The target is a DUF4242 domain-containing protein from Gulbenkiania.

Target sequence: MPLTLYVYFKLDETEPALIGSLADLTVAMQEDLAGSATCTRQALLRRRDDALTWMEIYEGIVDAEQFRSVLAEARSRYGLDRFGLIRHEEWFQPL

Starting binder sequence: RELIRRSTSEDYPMAREKGRPIGNEYPYTLVVRADPKRAKAIVKSLGIPFLVLLASSSEESAASFFFRTEADQDRAVERLEELVEEEEAAQ

The predicted pose of the binder on its target:
């Protein structure tokens, strides 16, 4: 019924200040997305045993193609494409 | 397809408003989708201030460079285009 999107990527080396900037921009974008009601929950996580692997989680998605477009536009507005991330996306649905 | 992509935070108002001071001091960005370690060595050899982020997966890698000025970004672009061209010719 509602869909969940996991977005994950790996950093090999980065300046601590860039890590902070990336996190702040991502969280700000997620707060903007929450206001648009295109998903019901958003989170930014890092792997417990690998601090350089991050995960964005988006839950309560009704229309996957619409959300992919909304997310891409939001990333552009927040300048997140400047970080050259290699993002992997996985879509899940309820059993 | 685009091995070298340039941008600036001045084109992204939300990045300027919500970004940390470092984003405002290093607004000129260059994403290089080639050998990131060699790209980093080349940029470092220019002797200009920069910040770097490296990213990878099993199939590709990239380096993102953040510069203080457009002139420094231009210098890096010119030098890295030569590298990419040489690497493609050697393969």
């Amino acid at each position: 019924m509602p869909l969940t999107l996991y977005v994950y990527f790996k950093l090999d080396e980065t300046e601590p200040a860039l890590i902070g900037s990336l996190a702040d921009l991502t969280v700000a974008m997620q707060e903007d997305l929450a206001g648009s009601a295109t998903c019901t929950r958003q989170a930014l996580l890092r792997r417990r045993d690998d601090a350089l692997t991050w995960m964005e989680i988006y839950e309560g998605i009704v229309d996957a193609e619409q959300f992919r477009s909304v997310l891409a536009e939001a990333r552009s507005r927040y300048g997140l494409d400047r970080f050259g991330l290699i993002r992997h996306e996985e879509w899940f649905q309820p059993l | 397809r685009e091995l070298i992509r340039r941008s600036t935070s001045e084109d992204y108002p939300m990045a300027r408003e919500k970004g940390r001071p470092i984003g405002n001091e290093y607004p000129y960005t260059l994403v290089v989708r080639a050998d990131p370690k060699r790209a980093k060595a080349i940029v470092k050899s220019l002797g200009i201030p920069f910040l770097v982020l490296l990213a990878s997966s099993s199939e590709e890698s990239a380096a993102s460079f953040f510069f203080r000025t457009e002139a420094d970004q231009d210098r890096a672009v010119e030098r890295l285009e030569e590298l990419v061209e040489e690497e493609e010719a050697a393969q």

Every structure and binding outcome described here came from computational prediction, and none was measured.

Swapped into the starting design, Ser7Glu and Ser56Lys were predicted to boost binding, and the variant became the baseline. In the binder's first strand, Glu7 rested against target Arg82, which serine had only grazed. In the third strand, Lys56 kept the backbone pairing with target Lys10 but gave up serine's hydrogen bond to Asp12. Both new charges lay near opposite ones on the target, which may have helped, though neither formed a salt bridge.

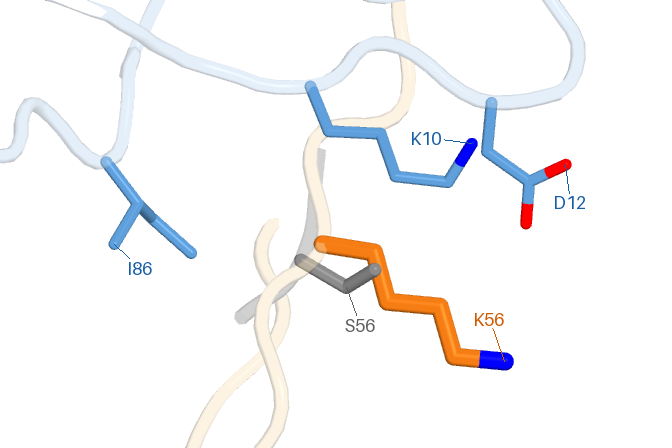
Ser56Lys beside target Lys10, Asp12 and Ile86, with the old side chain in gray, the new one in orange and target residues in blue. Throughout, dashed lines are the polar contacts of just the one model drawn; the discussion ignores those that don't recur across predictions.

With Ser9Tyr, Ile22Tyr and Thr29Trp installed, the binder was predicted to be far inferior. Ile22, in a loop, had nestled against target Ala17, Leu18 and Ser21, and tyrosine lost Leu18. On the second strand, Trp29 still touched target Arg82 but lacked threonine's hydrogen bond to it, while Tyr9 simply retained contact with that arginine. The bulky rings may have fitted poorly where compact side chains had sat.

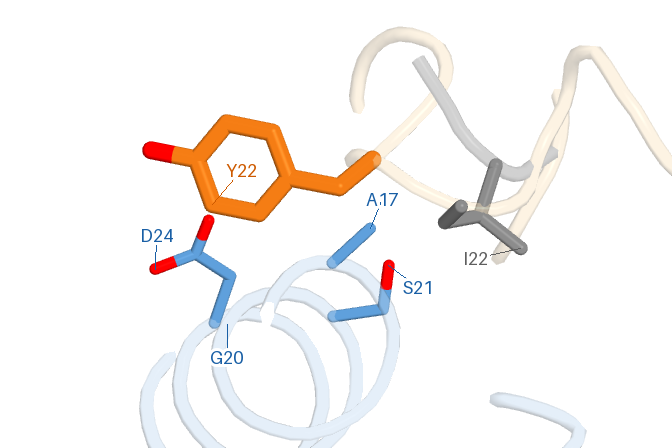
Ile22Tyr near target Ala17, Gly20, Ser21 and Asp24, with the old binder laid onto the new pose.

The Ile22Tyr, Thr29Gln, Glu60Arg and Phe66Arg variant was predicted to lose much of its affinity. Phe66, on the fourth strand, had lain against target Leu18, Arg82 and Phe83; arginine reached only Leu18, bringing a charge to a largely greasy patch. Tyr22 held only Ala17, and Gln29 lost the hydrogen bond to Arg82. Arg60 touched target Ile86 as glutamate had, so the other swaps were likelier causes.

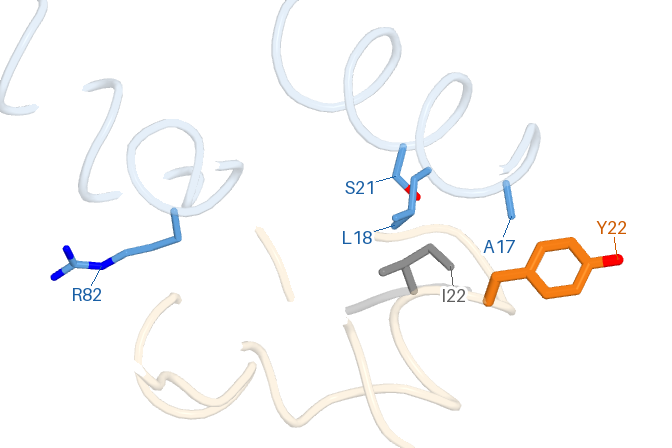
Ile22Tyr with target Ala17, Leu18, Ser21 and Arg82.

Introduced together, Tyr12Leu, Tyr26Glu and Leu53Phe left predicted binding about the same, and the baseline stayed. Leu53, on the third strand, had touched target Leu11, Thr14 and Phe83. Phenylalanine reached further, adding Leu18, Ile19, Leu22 and Leu85, so this hydrophobic pocket apparently had room for a ring. In the binder's loops, Leu12 remained peripheral and Glu26 lost a backbone hydrogen bond to Arg82, which may have offset any benefit.

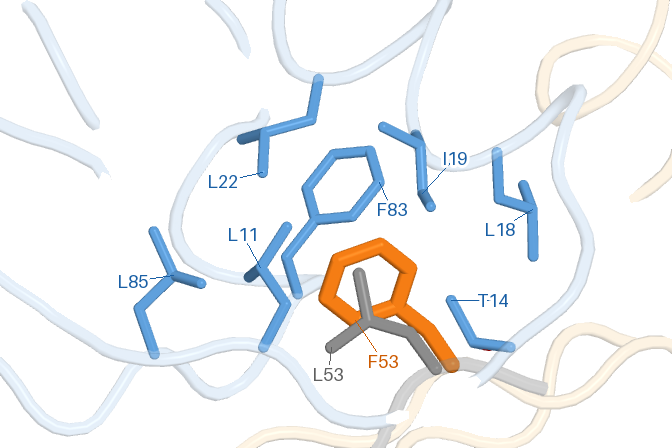
Leu53Phe among target Leu11, Thr14, Leu18, Ile19, Leu22, Phe83 and Leu85.

With Glu7Ser, Ser9Ala, Pro36Ser and Val52Ala in place, the binder was predicted to be superior, and it became the baseline. The swapped residues' contacts did not explain why. Ser7 and Ala9 drew away from target Arg82, position 36 had no steady contact before or after, and Ala52 kept valine's backbone pairing with target Glu15. Elsewhere, binder Tyr12 settled against Gly79 and Arg82. The acid gained earlier at position 7 was evidently dispensable.

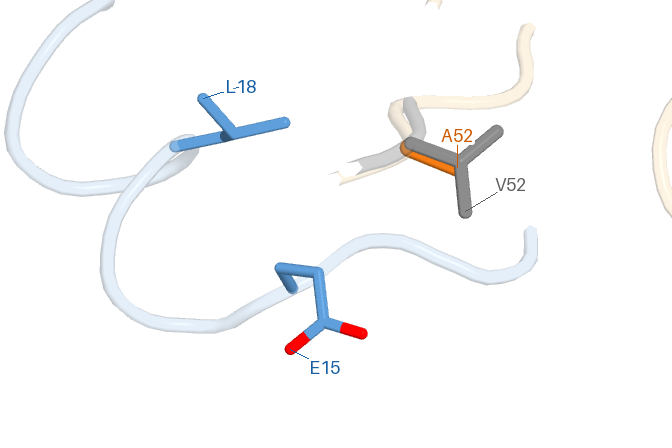
Val52Ala beside target Glu15 and Leu18.

The Tyr28Phe, Leu54Ala and Phe66Arg variant lost affinity in the prediction and adopted a different pose. Leu54 had paired its backbone with target Asp12 and Glu13 and laid its side chain across them; Ala54 instead paired with Gln93 and touched Leu95. Arg66 left the Leu18 and Phe83 patch for a salt bridge with target Glu59, and Phe28 lost a faint contact with Arg82. Removing two hydrophobic anchors together probably destabilized the original arrangement.

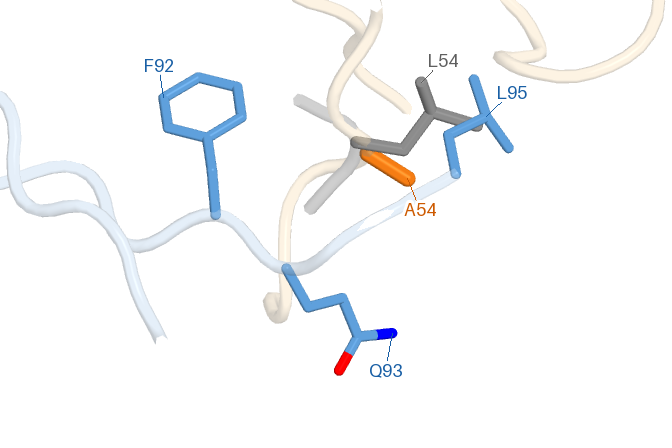
Leu54Ala near target Phe92, Gln93 and Leu95, with the old binder laid onto the new pose.

Swapped into the baseline, Ala15Glu, Lys37Asn, Lys56Gln and Phe66Gln were predicted to impair binding. Gln66 only skimmed target Leu18 and Arg82, again suggesting that a polar side chain could not replace the ring. Asn37, in the second helix, lost lysine's salt bridges to target Asp12 and Glu13. Gln56 retained just its backbone pairing with Lys10, and Glu15, in the binder's first helix, made no steady contact.

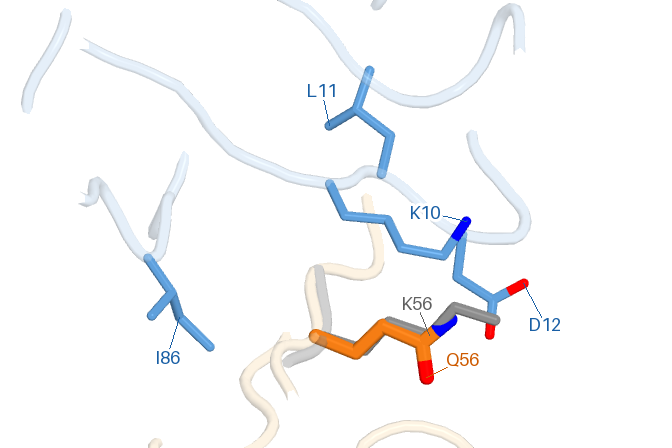
Lys56Gln with target Lys10, Leu11, Asp12 and Ile86.

With Tyr12Asn, Leu54Gly, Ala55Val and Glu60Gln installed, the binder was expected to be much poorer. Gly54 preserved the backbone hydrogen bonds but had no side chain to cover target Asp12 and Glu13, and glycine's flexibility tends to weaken strands. Asn12 traded tyrosine's contacts with Ser76, Gly79 and Arg82 for a hydrogen bond to the Ser76 backbone. Val55 added Ile86 to its Leu85 contact, and Gln60 stayed against Ile86.

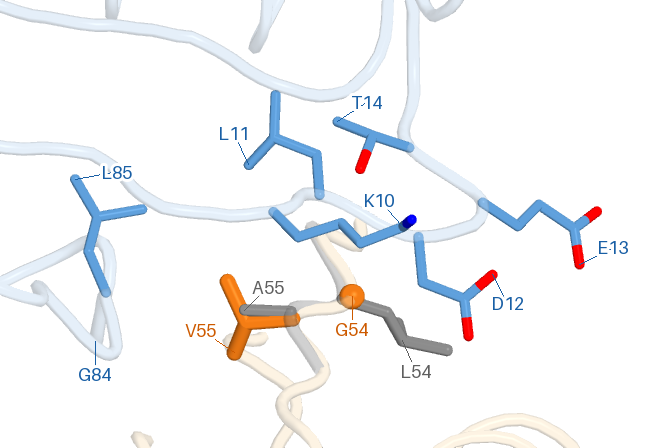
Leu54Gly and Ala55Val beside target Lys10 to Thr14, Gly84 and Leu85.

The Lys56Arg and Phe66Trp variant was predicted to keep roughly the baseline's affinity and was not carried forward. Trp66 covered target Leu18, Arg82 and Phe83 just as phenylalanine had, consistent with a site that preferred an aromatic side chain. Arg56 kept the backbone pairing with Lys10 and added a salt bridge to Asp12, with no evident net benefit.

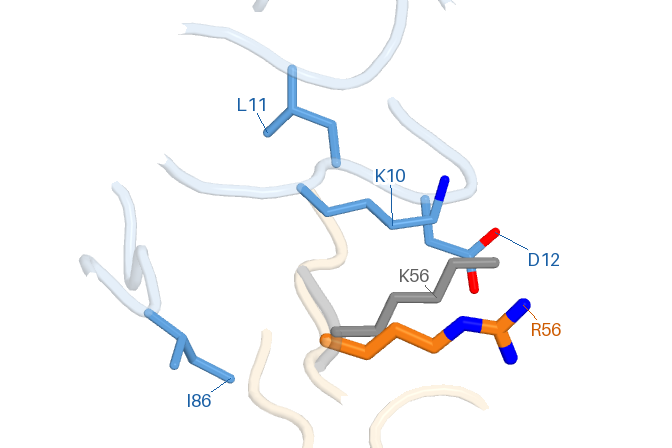
Lys56Arg with target Lys10, Leu11, Asp12 and Ile86.

Made together, Ala15Val, Val31Asp and Arg33Ile did not appreciably alter computed binding, so the baseline stood. Val15 gained a contact with target Gly79. On the second strand, Asp31 loosened valine's hold on Arg82 and Gly84, and the nearby loop residue Ile33 lost arginine's hydrogen bond to the Leu85 backbone. Either those contacts mattered little or the gain balanced their loss.

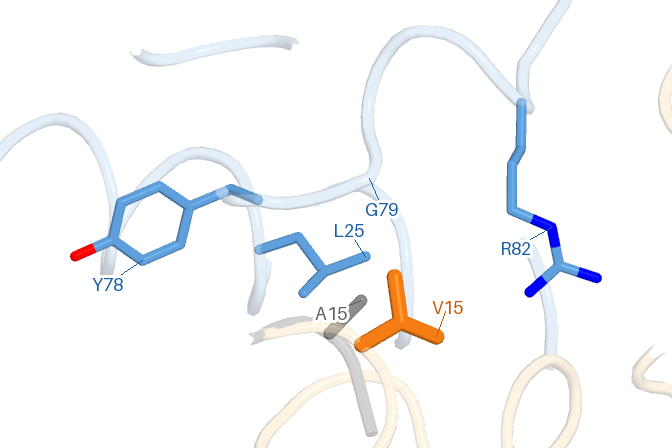
Ala15Val near target Leu25, Tyr78, Gly79 and Arg82.

With Leu54Met and Lys56Ser installed, the binder was predicted to be equivalent, and neither swap was kept. Methionine, long and nonpolar like leucine, still covered target Asp12 and Glu13, although the backbone pairing with Glu13 lapsed. Ser56 regained its hydrogen bond to Asp12. Binder Lys37 lost its salt bridges to those acids, which suggested that neither they nor a positive charge at position 56 was essential.

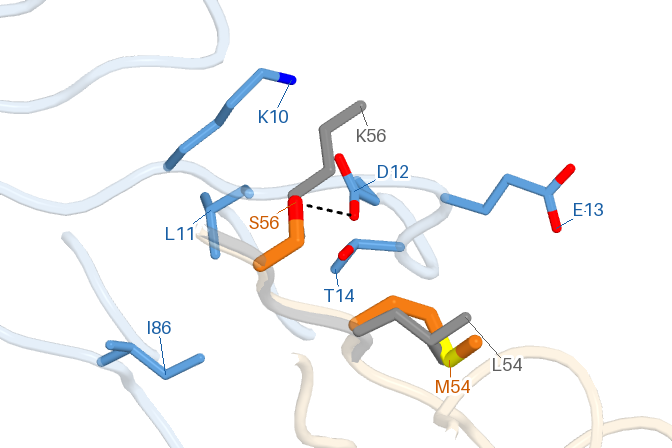
Leu54Met and Lys56Ser beside target Lys10 to Thr14 and Ile86.

The Leu53Thr and Leu54Pro variant was predicted to suffer a large loss of affinity. Smaller and more polar, Thr53 kept target Thr14 but let go of Leu11, Leu18 and Phe83. Proline has no backbone amide hydrogen and fits strands poorly; Pro54 stayed paired with Asp12 but lost the hydrogen bonds to Glu13 and Thr14. This step probably damaged both the pocket contact and the strand pairing.

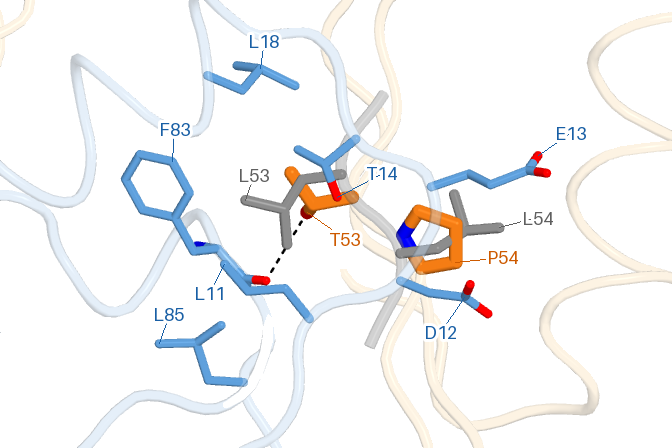
Leu53Thr and Leu54Pro with target Leu11 to Thr14, Leu18, Phe83 and Leu85.

Swapped into the baseline, Ala15Asp, Pro21Ser, Tyr26Arg and Glu60Arg left predicted binding essentially unchanged and were set aside. Asp15 formed a salt bridge with target Arg82, and Arg26 hydrogen-bonded to it through the backbone, but binder Ile22 lost its own hold on that arginine. Ser21 gave up proline's contact with target Ala17. Arg60 still touched Ile86, so reversing this loop's charge seemed tolerable.

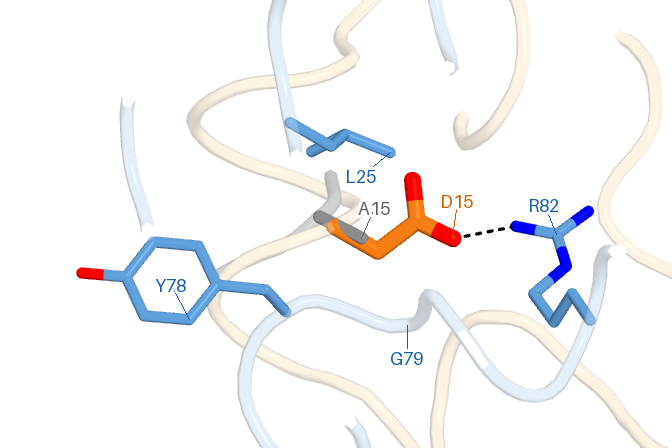
Ala15Asp near target Leu25, Tyr78, Gly79 and Arg82.

With Pro27Ala, Leu51Ala, Ser61Val and Ser64Met in place, the binder was predicted to be markedly inferior. Ser64, on the fourth strand, had hydrogen-bonded to the backbone of target Arg82 and Gly84. Methionine, lacking a hydroxyl, merely lay against Phe83 and Gly84. Ala27 lost a backbone hydrogen bond to Arg82, Ala51 kept Leu18 but lost Glu15, and position 61 stayed marginal. The missing bonds to the target's loop were a plausible cause.

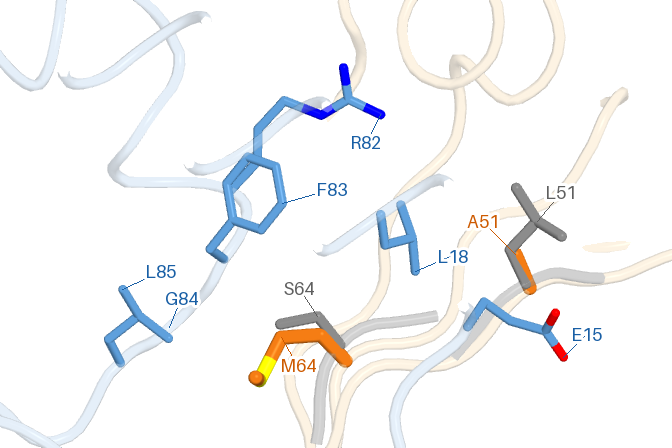
Ser64Met and Leu51Ala with target Glu15, Leu18 and Arg82 to Leu85.

The Arg5Gln, Leu51Tyr and Ala55Leu variant was expected to lose affinity. Gln5, on the first strand, gave up arginine's contact and hydrogen bond with target Asp81. The third-strand swaps both touched more of the target: Tyr51 added Ala17, and Leu55 reached beyond Leu85 to Leu11, Gly84 and Ile86. Either the loss at Asp81 outweighed these additions or the extra bulk crowded the interface.

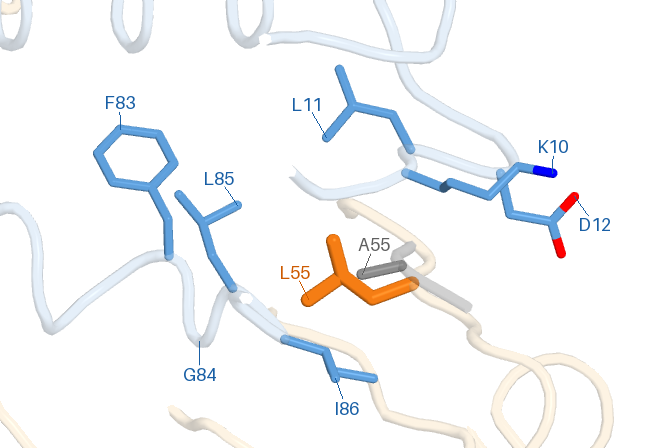
Ala55Leu among target Lys10 to Asp12 and Phe83 to Ile86.

Introduced together, Leu54Thr, Ala55Phe and Ala62His were predicted to impair binding severely. Thr54 kept the backbone pairing but replaced leucine's nonpolar cover of target Asp12 and Glu13 with hydrogen bonds. Phe55 reached Leu11, Leu85 and Ile86, while His62, on the fourth strand, kept Ile86 and bonded to the Gly84 backbone. Binder Arg33 lost its bond to Leu85, hinting that the larger residues disturbed the fit along this loop.

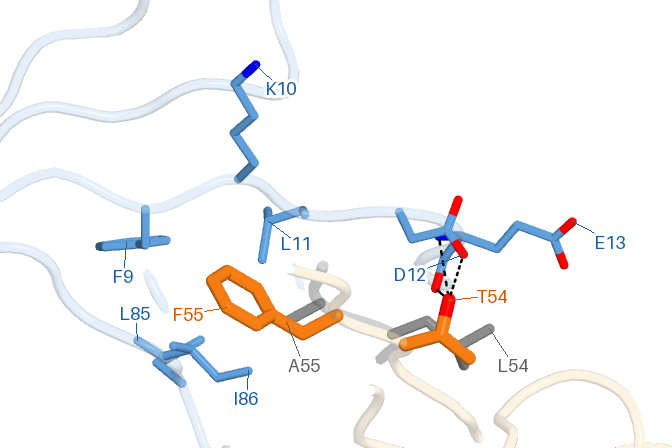
Ala55Phe and Leu54Thr beside target Phe9 to Glu13, Leu85 and Ile86.

With Lys18Ala, Gly23Ile and Ser64Arg installed, the binder was predicted to be far weaker. Arg64 kept a hydrogen bond to the backbone of target Arg82 but lost the one to Gly84, and brought a long, positive side chain against that arginine. Ile23 pressed against target Leu18, Arg82 and Phe83, which glycine had hardly approached, while binder Ala18 touched Tyr78 instead of Ala28. Crowding around Arg82 may explain why binder Arg5 also lost Asp81.

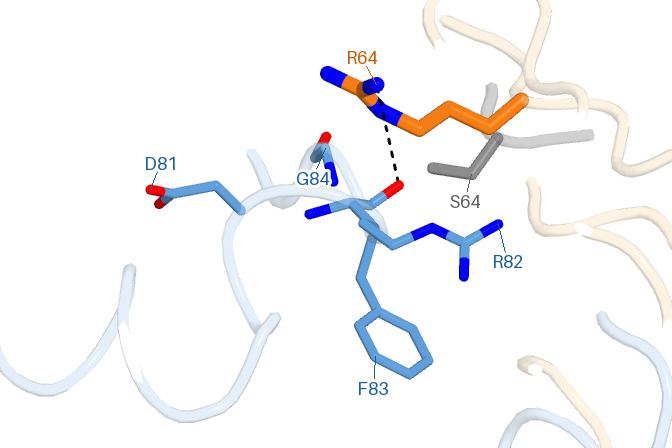
Ser64Arg with target Asp81, Arg82, Phe83 and Gly84.

The Val31Arg and Lys56Glu variant lost affinity in the prediction. Glu56 preserved the backbone pairing with target Lys10 but set a negative charge beside Asp12, a likely repulsion. Arg31 kept valine's contacts with Arg82 and Gly84 and bonded to the Asp81 backbone, while binder Arg5 lost its bond there, so one interaction apparently just replaced another.

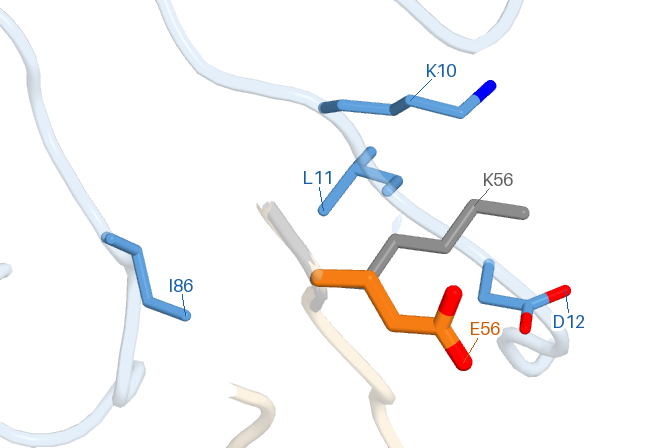
Lys56Glu with target Lys10, Leu11, Asp12 and Ile86.

Swapped into the baseline, Met14Leu, Lys18Leu and Arg79Ala were predicted to boost binding, and all were kept. In the binder's first helix, Leu14 maintained methionine's contacts with target Arg77 and Tyr78. Binder Leu18 settled against target Leu25 and Tyr78, whereas lysine had touched Ala28. Position 79, in the binder's third helix, had no steady contact before or after. A better hydrophobic match to the target's helices was a plausible explanation, though no swap was tested alone.

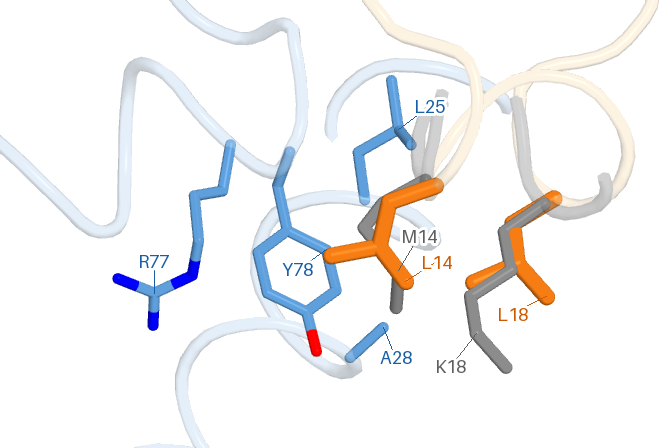
Lys18Leu and Met14Leu with target Leu25, Ala28, Arg77 and Tyr78.

That variant was the best overall, with a confidently modelled interface and far better predicted binding than the start. It carried Ser9Ala, Met14Leu, Lys18Leu, Pro36Ser, Val52Ala, Ser56Lys and Arg79Ala, position 7 having returned to serine.

Final binder sequence: RELIRRSTAEDYPLARELGRPIGNEYPYTLVVRADSKRAKAIVKSLGIPFLALLAKSSEESAASFFFRTEADQDRAVEALEELVEEEEAAQ

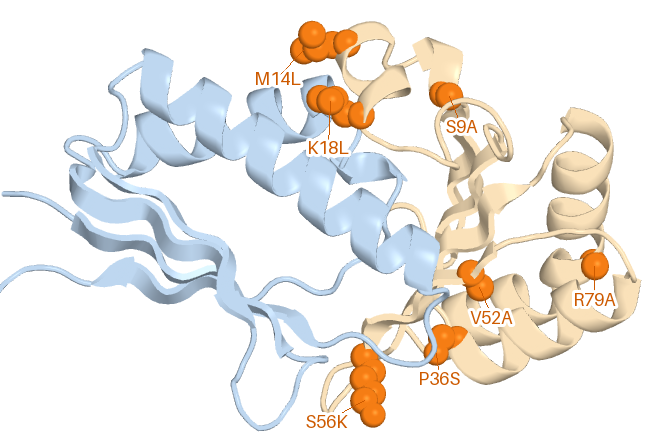
The whole final complex, with the target in pale blue, the binder in pale orange and side chains that differ from the start as orange spheres.

Because swaps came in groups, the preferences at single positions remained inferences. Overall, the predictions favored a binder whose third strand paired, through positions 52, 54 and 56, with the backbone of target Glu15, Glu13, Asp12 and Lys10. Along that strand they favored leucine at 51, leucine or phenylalanine in the pocket at 53, leucine or methionine at 54, and a small alanine at 55. Lysine, arginine and serine all served at 56.

Around target Leu18 and the stretch from Asp81 to Gly84, the predictions favored an aromatic residue at binder position 66, isoleucine at 22, and the hydrogen bonds of Arg5, Thr29 and Ser64. Leucines at binder positions 14 and 18 suited the helical surface around target Leu25, Arg77 and Tyr78.

The changes to avoid were those found in designs with weaker predicted binding: polar residues at 53 or 66, short side chains or proline at 54, bulk at 22, 23, 29, 55 or 64, and an acid at 56 beside target Asp12. Extra contacts and salt bridges did not reliably improve the predictions, which favored keeping the strand pairing and its hydrophobic anchors intact.